# Side-chain changes in a minibinder against a Moorena substrate-binding protein

The target is a transporter substrate-binding domain-containing protein from an unclassified Moorena cyanobacterium. Its site combines short strands and their flanking loops with a neighboring patch of nonpolar side chains on helices.

Target sequence: MECGPNTIRSEIDGIKFSTPFFITGTHFLVDSKQPRVFNRYESLDSLKIGVLPSSLTERFIDQTYPNAQKIVFPGDIGRSQGVKALVNSDIDAFASDGILLIGEVARQGLSSSQYTLSPYQPLTCDFYGMILPKHDPQWQRIVNSFIEGEKAKEIWGGWFTNLFPYVLLNLEYCIDK

Starting binder, a helical minibinder of 79 residues: ESLMDANADAKLMLLFSKYRVIILEFNKTKSKSRKKYLKKKAEIVVKEYKEAIKDVDEKDRPRYLKNLKEMQETVKGLN

The predicted pose of the binder on its target:
Amino acid sequence: MECGPNTIRSEIDGIKFSTPFFITGTHFLVDSKQPRVFNRYESLDSLKIGVLPSSLTERFIDQTYPNAQKIVFPGDIGRSQGVKALVNSDIDAFASDGILLIGEVARQGLSSSQYTLSPYQPLTCDFYGMILPKHDPQWQRIVNSFIEGEKAKEIWGGWFTNLFPYVLLNLEYCIDK
Amino acid sequence: ESLMDANADAKLMLLFSKYRVIILEFNKTKSKSRKKYLKKKAEIVVKEYKEAIKDVDEKDRPRYLKNLKEMQETVKGLN
Repeated sequence: MECGPNTIRSEIDGIKFSTPFFITGTHFLVDSKQPRVFNRYESLDSLKIGVLPSSLTERFIDQTYPNAQKIVFPGDIGRSQGVKALVNSDIDAFASDGILLIGEVARQGLSSSQYTLSPYQPLTCDFYGMILPKHDPQWQRIVNSFIEGEKAKEIWGGWFTNLFPYVLLNLEYCIDK
Repeated sequence: ESLMDANADAKLMLLFSKYRVIILEFNKTKSKSRKKYLKKKAEIVVKEYKEAIKDVDEKDRPRYLKNLKEMQETVKGLN
């Protein structure tokens, strides 16, 4: 059973999108010198786009930017390797969940004014519930840490709205639409 | 690092990302009214960035203040 970054219809197996849930979405991490404004409608022809394999982000890239040169970074360290490839200019952008990109920039000690999200609002609105993604063990660790931090619902709500501004921005962007 | 520090750093990254996209759009458009709108939007984001710096770890504040100063100078120069 998987927790995917997708709109969960939730009637299969009686599983509903439950608390805790949060919204994330696909962004590109780019060098801030990148002159291109990324969006759903621009062609990314000839650009090298890094992705994690077997991810909803990969499916989105395949469907939306079929002429981009996709570079796949497999394994548990794939996100780390993909961001390093961006830093080394081996790829033009790395596509992944925004919250995980923010975390990886911080983890590698990168300047958030040199490596930025494009666009700043997510390209997809992916709802996460109690179902964990099968092929993203870093995501599983984040969700498990969130679940174990569930002392009270009010504390949990405060964590998502006050401590994770990306989640707040996605609630405003994705829910009100 | 603590979740409070990571939260403030994340907010600053998001605000800078928004700022960068606004500047790119400003430079791309030829419309005077669109340029005026985008400059005002950039000024708001720079204000939000300034406020968010108050919540970062003291050791990291100087680099964010440097970024803020550059953003303020850039926005002031937009015509």

The binder's first helix supplied most of the starting interface, running from target W159 and P165, past T116 and L117, to V37 and E42. Each mutant was made from the best design so far and compared with it. All structures and binding effects described here were computed, not measured.

## F16L

F16L, in the binder's first helix, was predicted to bind much more weakly. The phenylalanine had rested against target S113 and T116, and the mutant had no reliable placement on the target. The starting interface may have depended on the ring's broad surface.

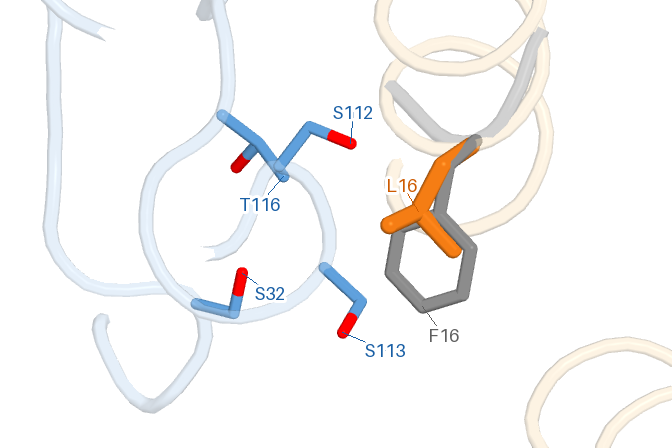
F16L overlaid on the earlier pose near target S32, S113 and T116, with the old side chain gray, the new one orange and target residues blue. The close-ups each come from a single predicted structure, whose polar contacts are dashed; the text goes by what most predictions agree on, which may be fewer bonds.

## K41W

K41W, in the binder's second helix, was predicted to be strongly deleterious. The lysine had made no consistent contact with the target, so the contacts do not explain why this mutant lacked a convincing bound structure.

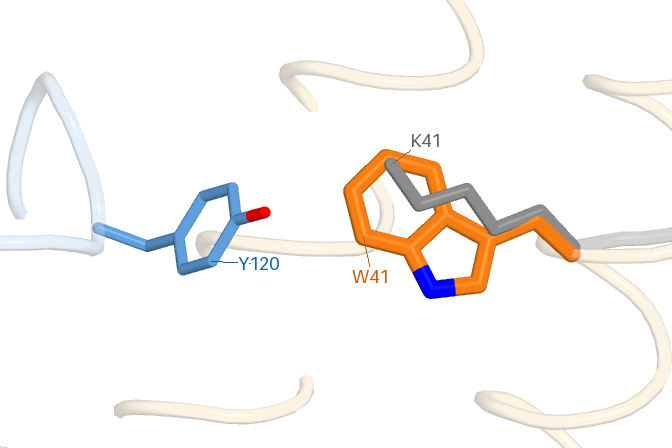
K41W overlaid on the earlier pose, with target Y120.

## F16H/R20K

The double mutant F16H/R20K was expected to be a much weaker binder. Binder R20 had hydrogen-bonded to target T116 and the backbone of S32 and Q34, a network that lysine's single amino group would probably struggle to reproduce. Histidine also made binder position 16 more polar. No dependable complex emerged, and either change could have been responsible.

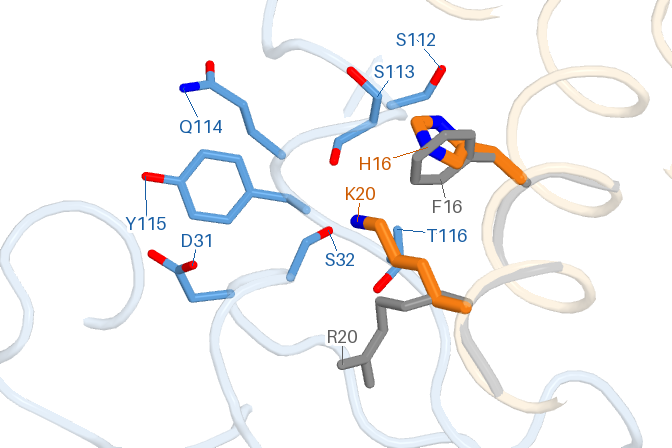
F16H/R20K superimposed on the earlier pose beside target S32, S113 and T116.

## K18Y

With K18Y, the design was predicted to bind far more weakly. This first-helix lysine had lain against target Y120. A rigid ring may fit there less easily than a flexible chain, although the mutant's placement was too uncertain to tell.

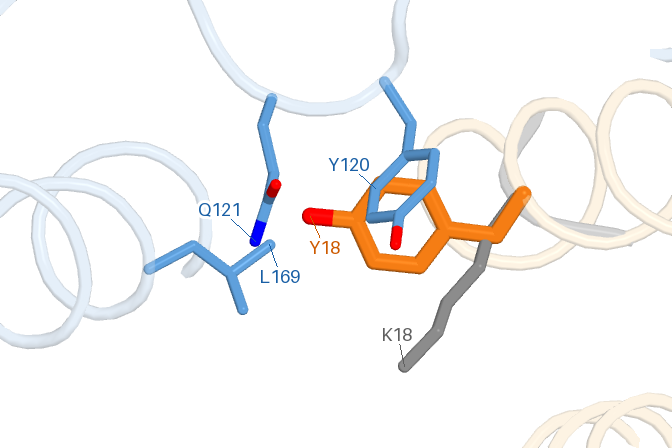
K18Y overlaid on the earlier pose near target Y120, Q121 and L169.

## L3F/R20T

L3F/R20T was predicted to be highly deleterious. Binder L3 had touched target W159, while binder R20 had reached the backbone of target S32 and Q34. Threonine is probably too short to span that gap, but the mutant gave no clear binding mode, and the bulkier phenylalanine may also have mattered.

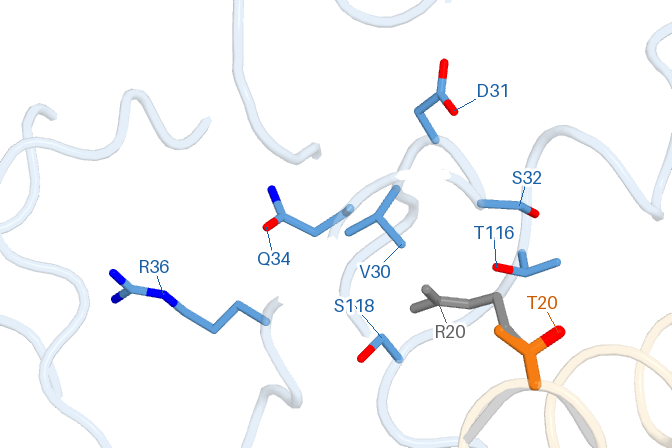
R20T superimposed on the earlier pose among target S32, Q34, R36 and T116.

## L24V

The L24V mutant was expected to be a far weaker binder. Leucine had extended from the first helix to target P35 and V37, whereas the mutant could not be placed with confidence. Valine is shorter and less favorable in helices, and either property could have contributed.

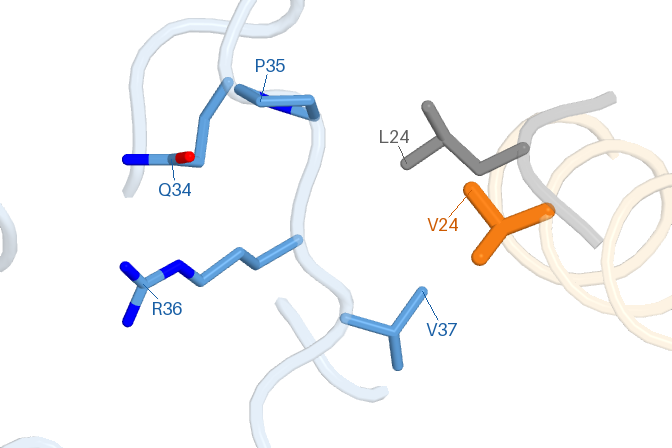
L24V beside target P35, R36 and V37.

## N67L

N67L, in the binder's third helix, was predicted to bind much more weakly. Asparagine had hydrogen-bonded to target S113, which a leucine side chain cannot do. That loss plausibly explains why the complex became poorly defined.

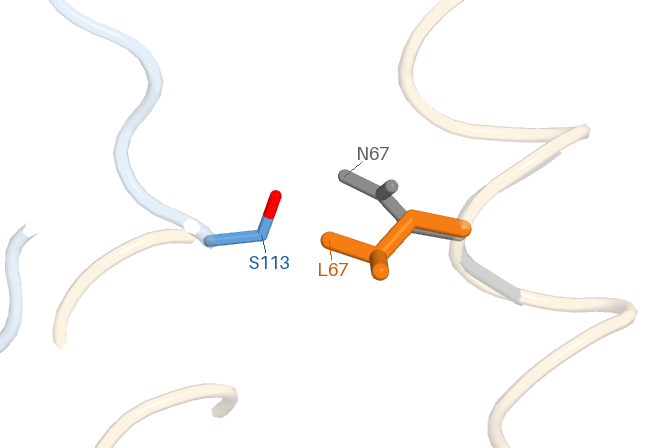
N67L overlaid on the earlier pose next to target S113.

## F16V

F16V was predicted to be strongly deleterious. As with leucine, replacing the ring that lay against target S113 and T116 left no trustworthy bound arrangement. This again suggested that the starting interface relied on the larger side chain.

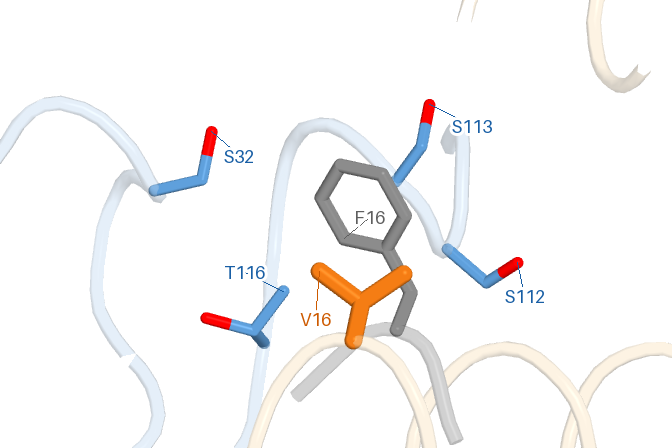
F16V near target S32, S112, S113 and T116.

## N7W

N7W was expected to make a much weaker binder. The asparagine, early in the first helix, had sat against target P165. Tryptophan may have been too bulky there, though its contacts could not be reliably modelled.

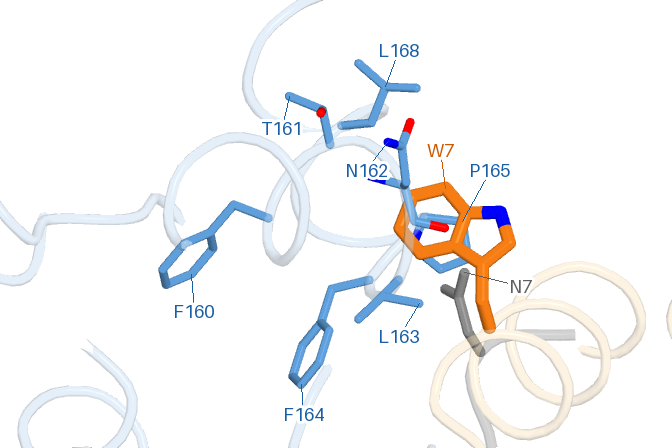
N7W superimposed on the earlier pose near target T161, N162 and P165.

## V21D

The V21D mutant was predicted to bind much more tightly. Valine, in the first helix, had only grazed target V37 and Y120. Aspartate settled against target P119 and Y120 and hydrogen-bonded to the Y120 backbone. A carboxylate can accept a bond from a backbone NH, which probably helped anchor the helix to this loop. V21D was carried forward as the best design so far.

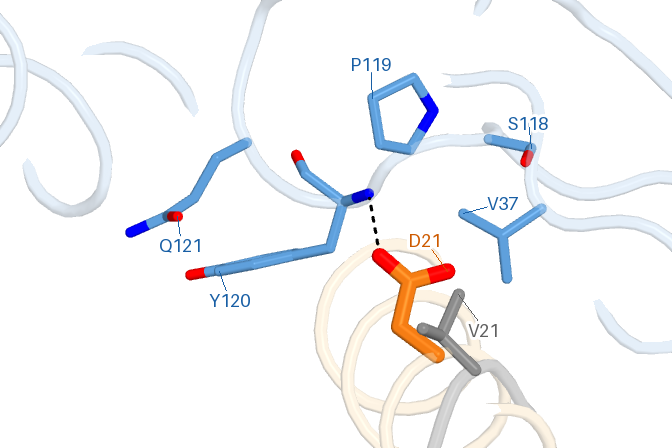
V21D beside target V37, P119 and Y120.

## F16L on the V21D design

Added to V21D, F16L was predicted to be beneficial. Leucine touched the same target residues as phenylalanine: S32, S113 and T116. Nearby, the backbones of binder M13 and S17 gained hydrogen bonds to target T116, and S17 also bonded to the target Y120 backbone. In exchange, binder S17 stopped packing against target L117, and binder N67 lost a bond to target S113.

The same change had been predicted to be strongly deleterious in the starting design. Perhaps, once D21 anchored the helix, a smaller side chain let it settle differently. F16L was kept.

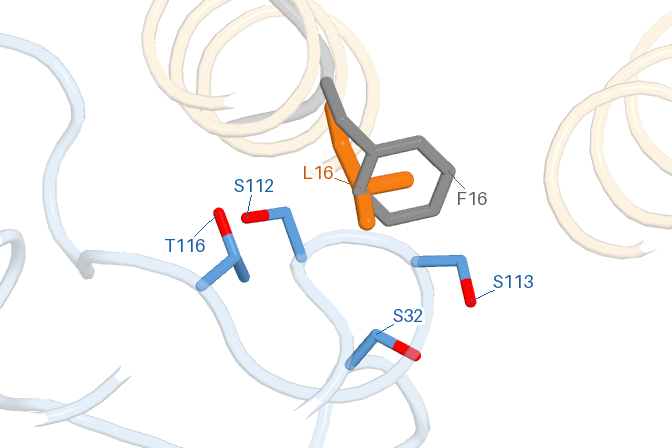
F16L among target S32, S112, S113 and T116.

## L14F

The L14F mutant was expected to be a much weaker binder. Leucine had nestled against target P165 and Y166. Phenylalanine kept Y166 but traded P165 for target Y120 and L169, and binder N7 also lost touch with P165. The larger ring may have pushed this end of the helix off the proline.

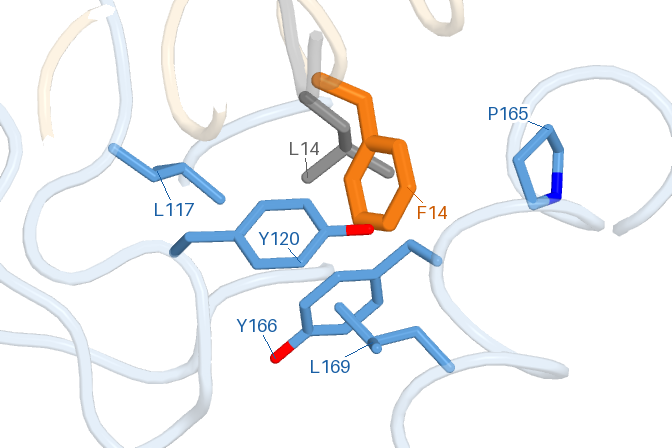
L14F amid target Y120, P165, Y166 and L169.

## D21I

D21I was predicted to be severely deleterious. Isoleucine's side chain cannot replace aspartate's hydrogen bond to the target Y120 backbone, and the mutant had no well-defined position on the target. This supported the idea of a polar anchor.

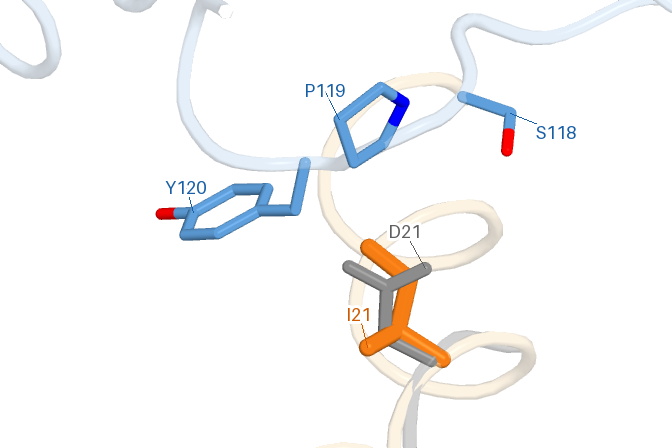
D21I overlaid on the earlier pose beside target S118, P119 and Y120.

## D21Y/Y64H

D21Y/Y64H was predicted to bind far more weakly. It removed both the aspartate bonded to target Y120 and the third-helix tyrosine lying against target S112 and S113, leaving no credible complex. Losing D21 may have been enough, given D21I, but Y64H was never tested alone.

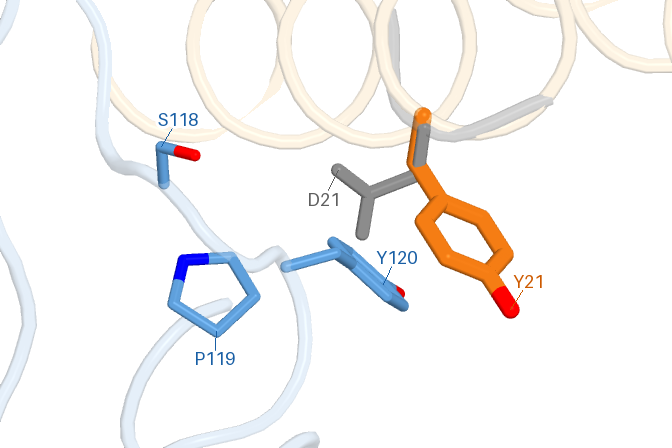
D21Y superimposed on the earlier pose near target S118, P119 and Y120.

## L16D/Y64R

L16D/Y64R was expected to be a weaker binder. Binder D16 hydrogen-bonded to target S112 and the S113 backbone but gave up leucine's contacts with target S32 and T116. Binder R64 replaced tyrosine's packing with a bond to target S112.

Elsewhere, binder R20 gained bonds to target R36 and S118, while binder S17 and N67 lost theirs to the backbones of target Y120 and S113, respectively. The new polar contacts apparently did not repay the lost interactions and the cost of stripping water from charged groups. Neither change was kept.

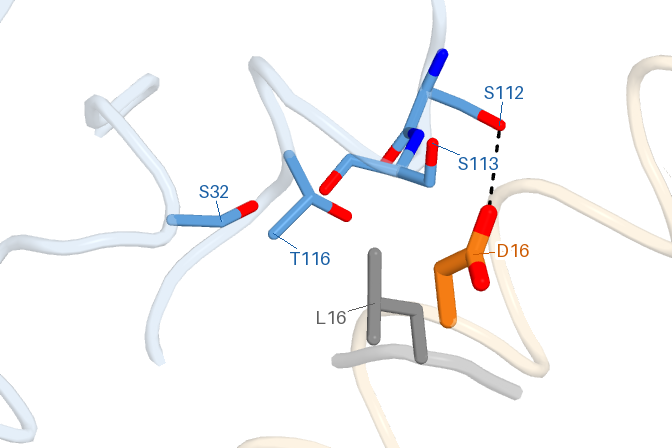
L16D beside target S32, S112, S113 and T116.

## A10V/L24Y

A10V/L24Y was predicted to bind more tightly. Binder A10 had only brushed target I102, whereas valine reached I102, N162 and P165. Farther along the helix, tyrosine retained leucine's contact with target V37, extended to R36 and E42, and hydrogen-bonded to E42.

Binder R20 also gained a bond to the target R36 backbone, although binder M13 lost contact with target L117 and the binder S17 backbone lost its bond to target T116. Both larger side chains plausibly filled unused space, but their contributions could not be separated. Both were kept.

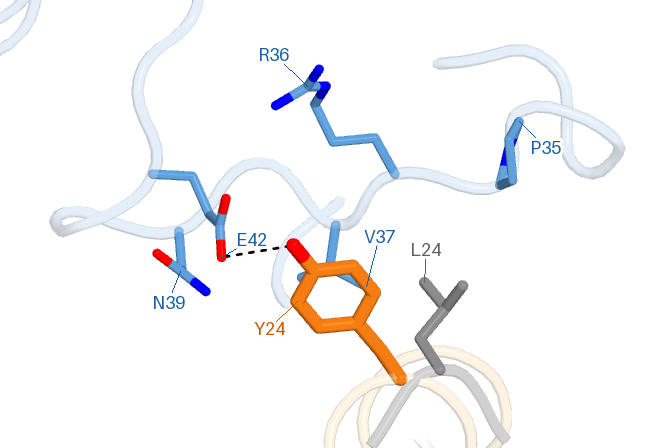
L24Y near target R36, V37 and E42.

## A10V/F16L/V21D/L24Y and what the target wants

The best design overall carried A10V/F16L/V21D/L24Y and was expected to be a much stronger binder than the start.

Final sequence: ESLMDANADVKLMLLLSKYRDIIYEFNKTKSKSRKKYLKKKAEIVVKEYKEAIKDVDEKDRPRYLKNLKEMQETVKGLN

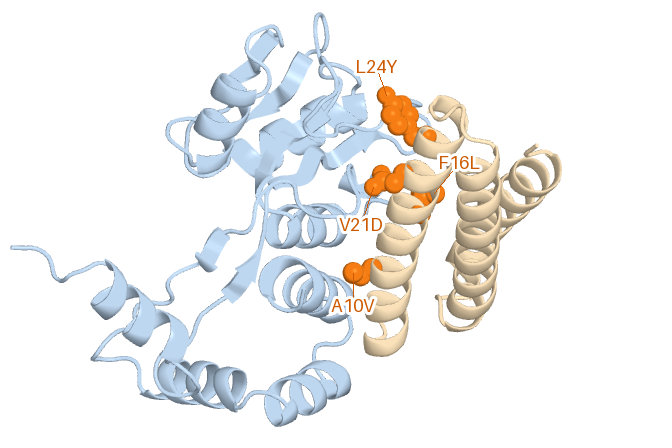
The final complex, with the target pale blue, the binder pale orange and the side chains that differ from the start as orange spheres.

The predictions favored a first helix that hydrogen-bonds to the target's backbone: binder D21 to target Y120, binder S17 to target L117 and Y120, and the long binder R20 to target S32, Q34 and R36. Around these, they favored modest nonpolar side chains, with binder V10 and L14 against target P165, and leucine at binder position 16 once D21 was present. Binder Y24 and K28 offered polar partners to target E42, while binder Y64 and N67 met target S112 and S113 from the third helix. Support for V10 and Y24 came only as a pair.

The predictions disfavored hydrophobic residues at binder position 21, the aromatic replacements tried at 7, 14, 18 and 41, valine at 16 or 24, and leucine at 67. They also disfavored double mutants that replaced R20 or put charges at 16 and 64. Many of these changes were tested only in the starting design, and as F16L showed, a predicted preference can reverse when a nearby position changes.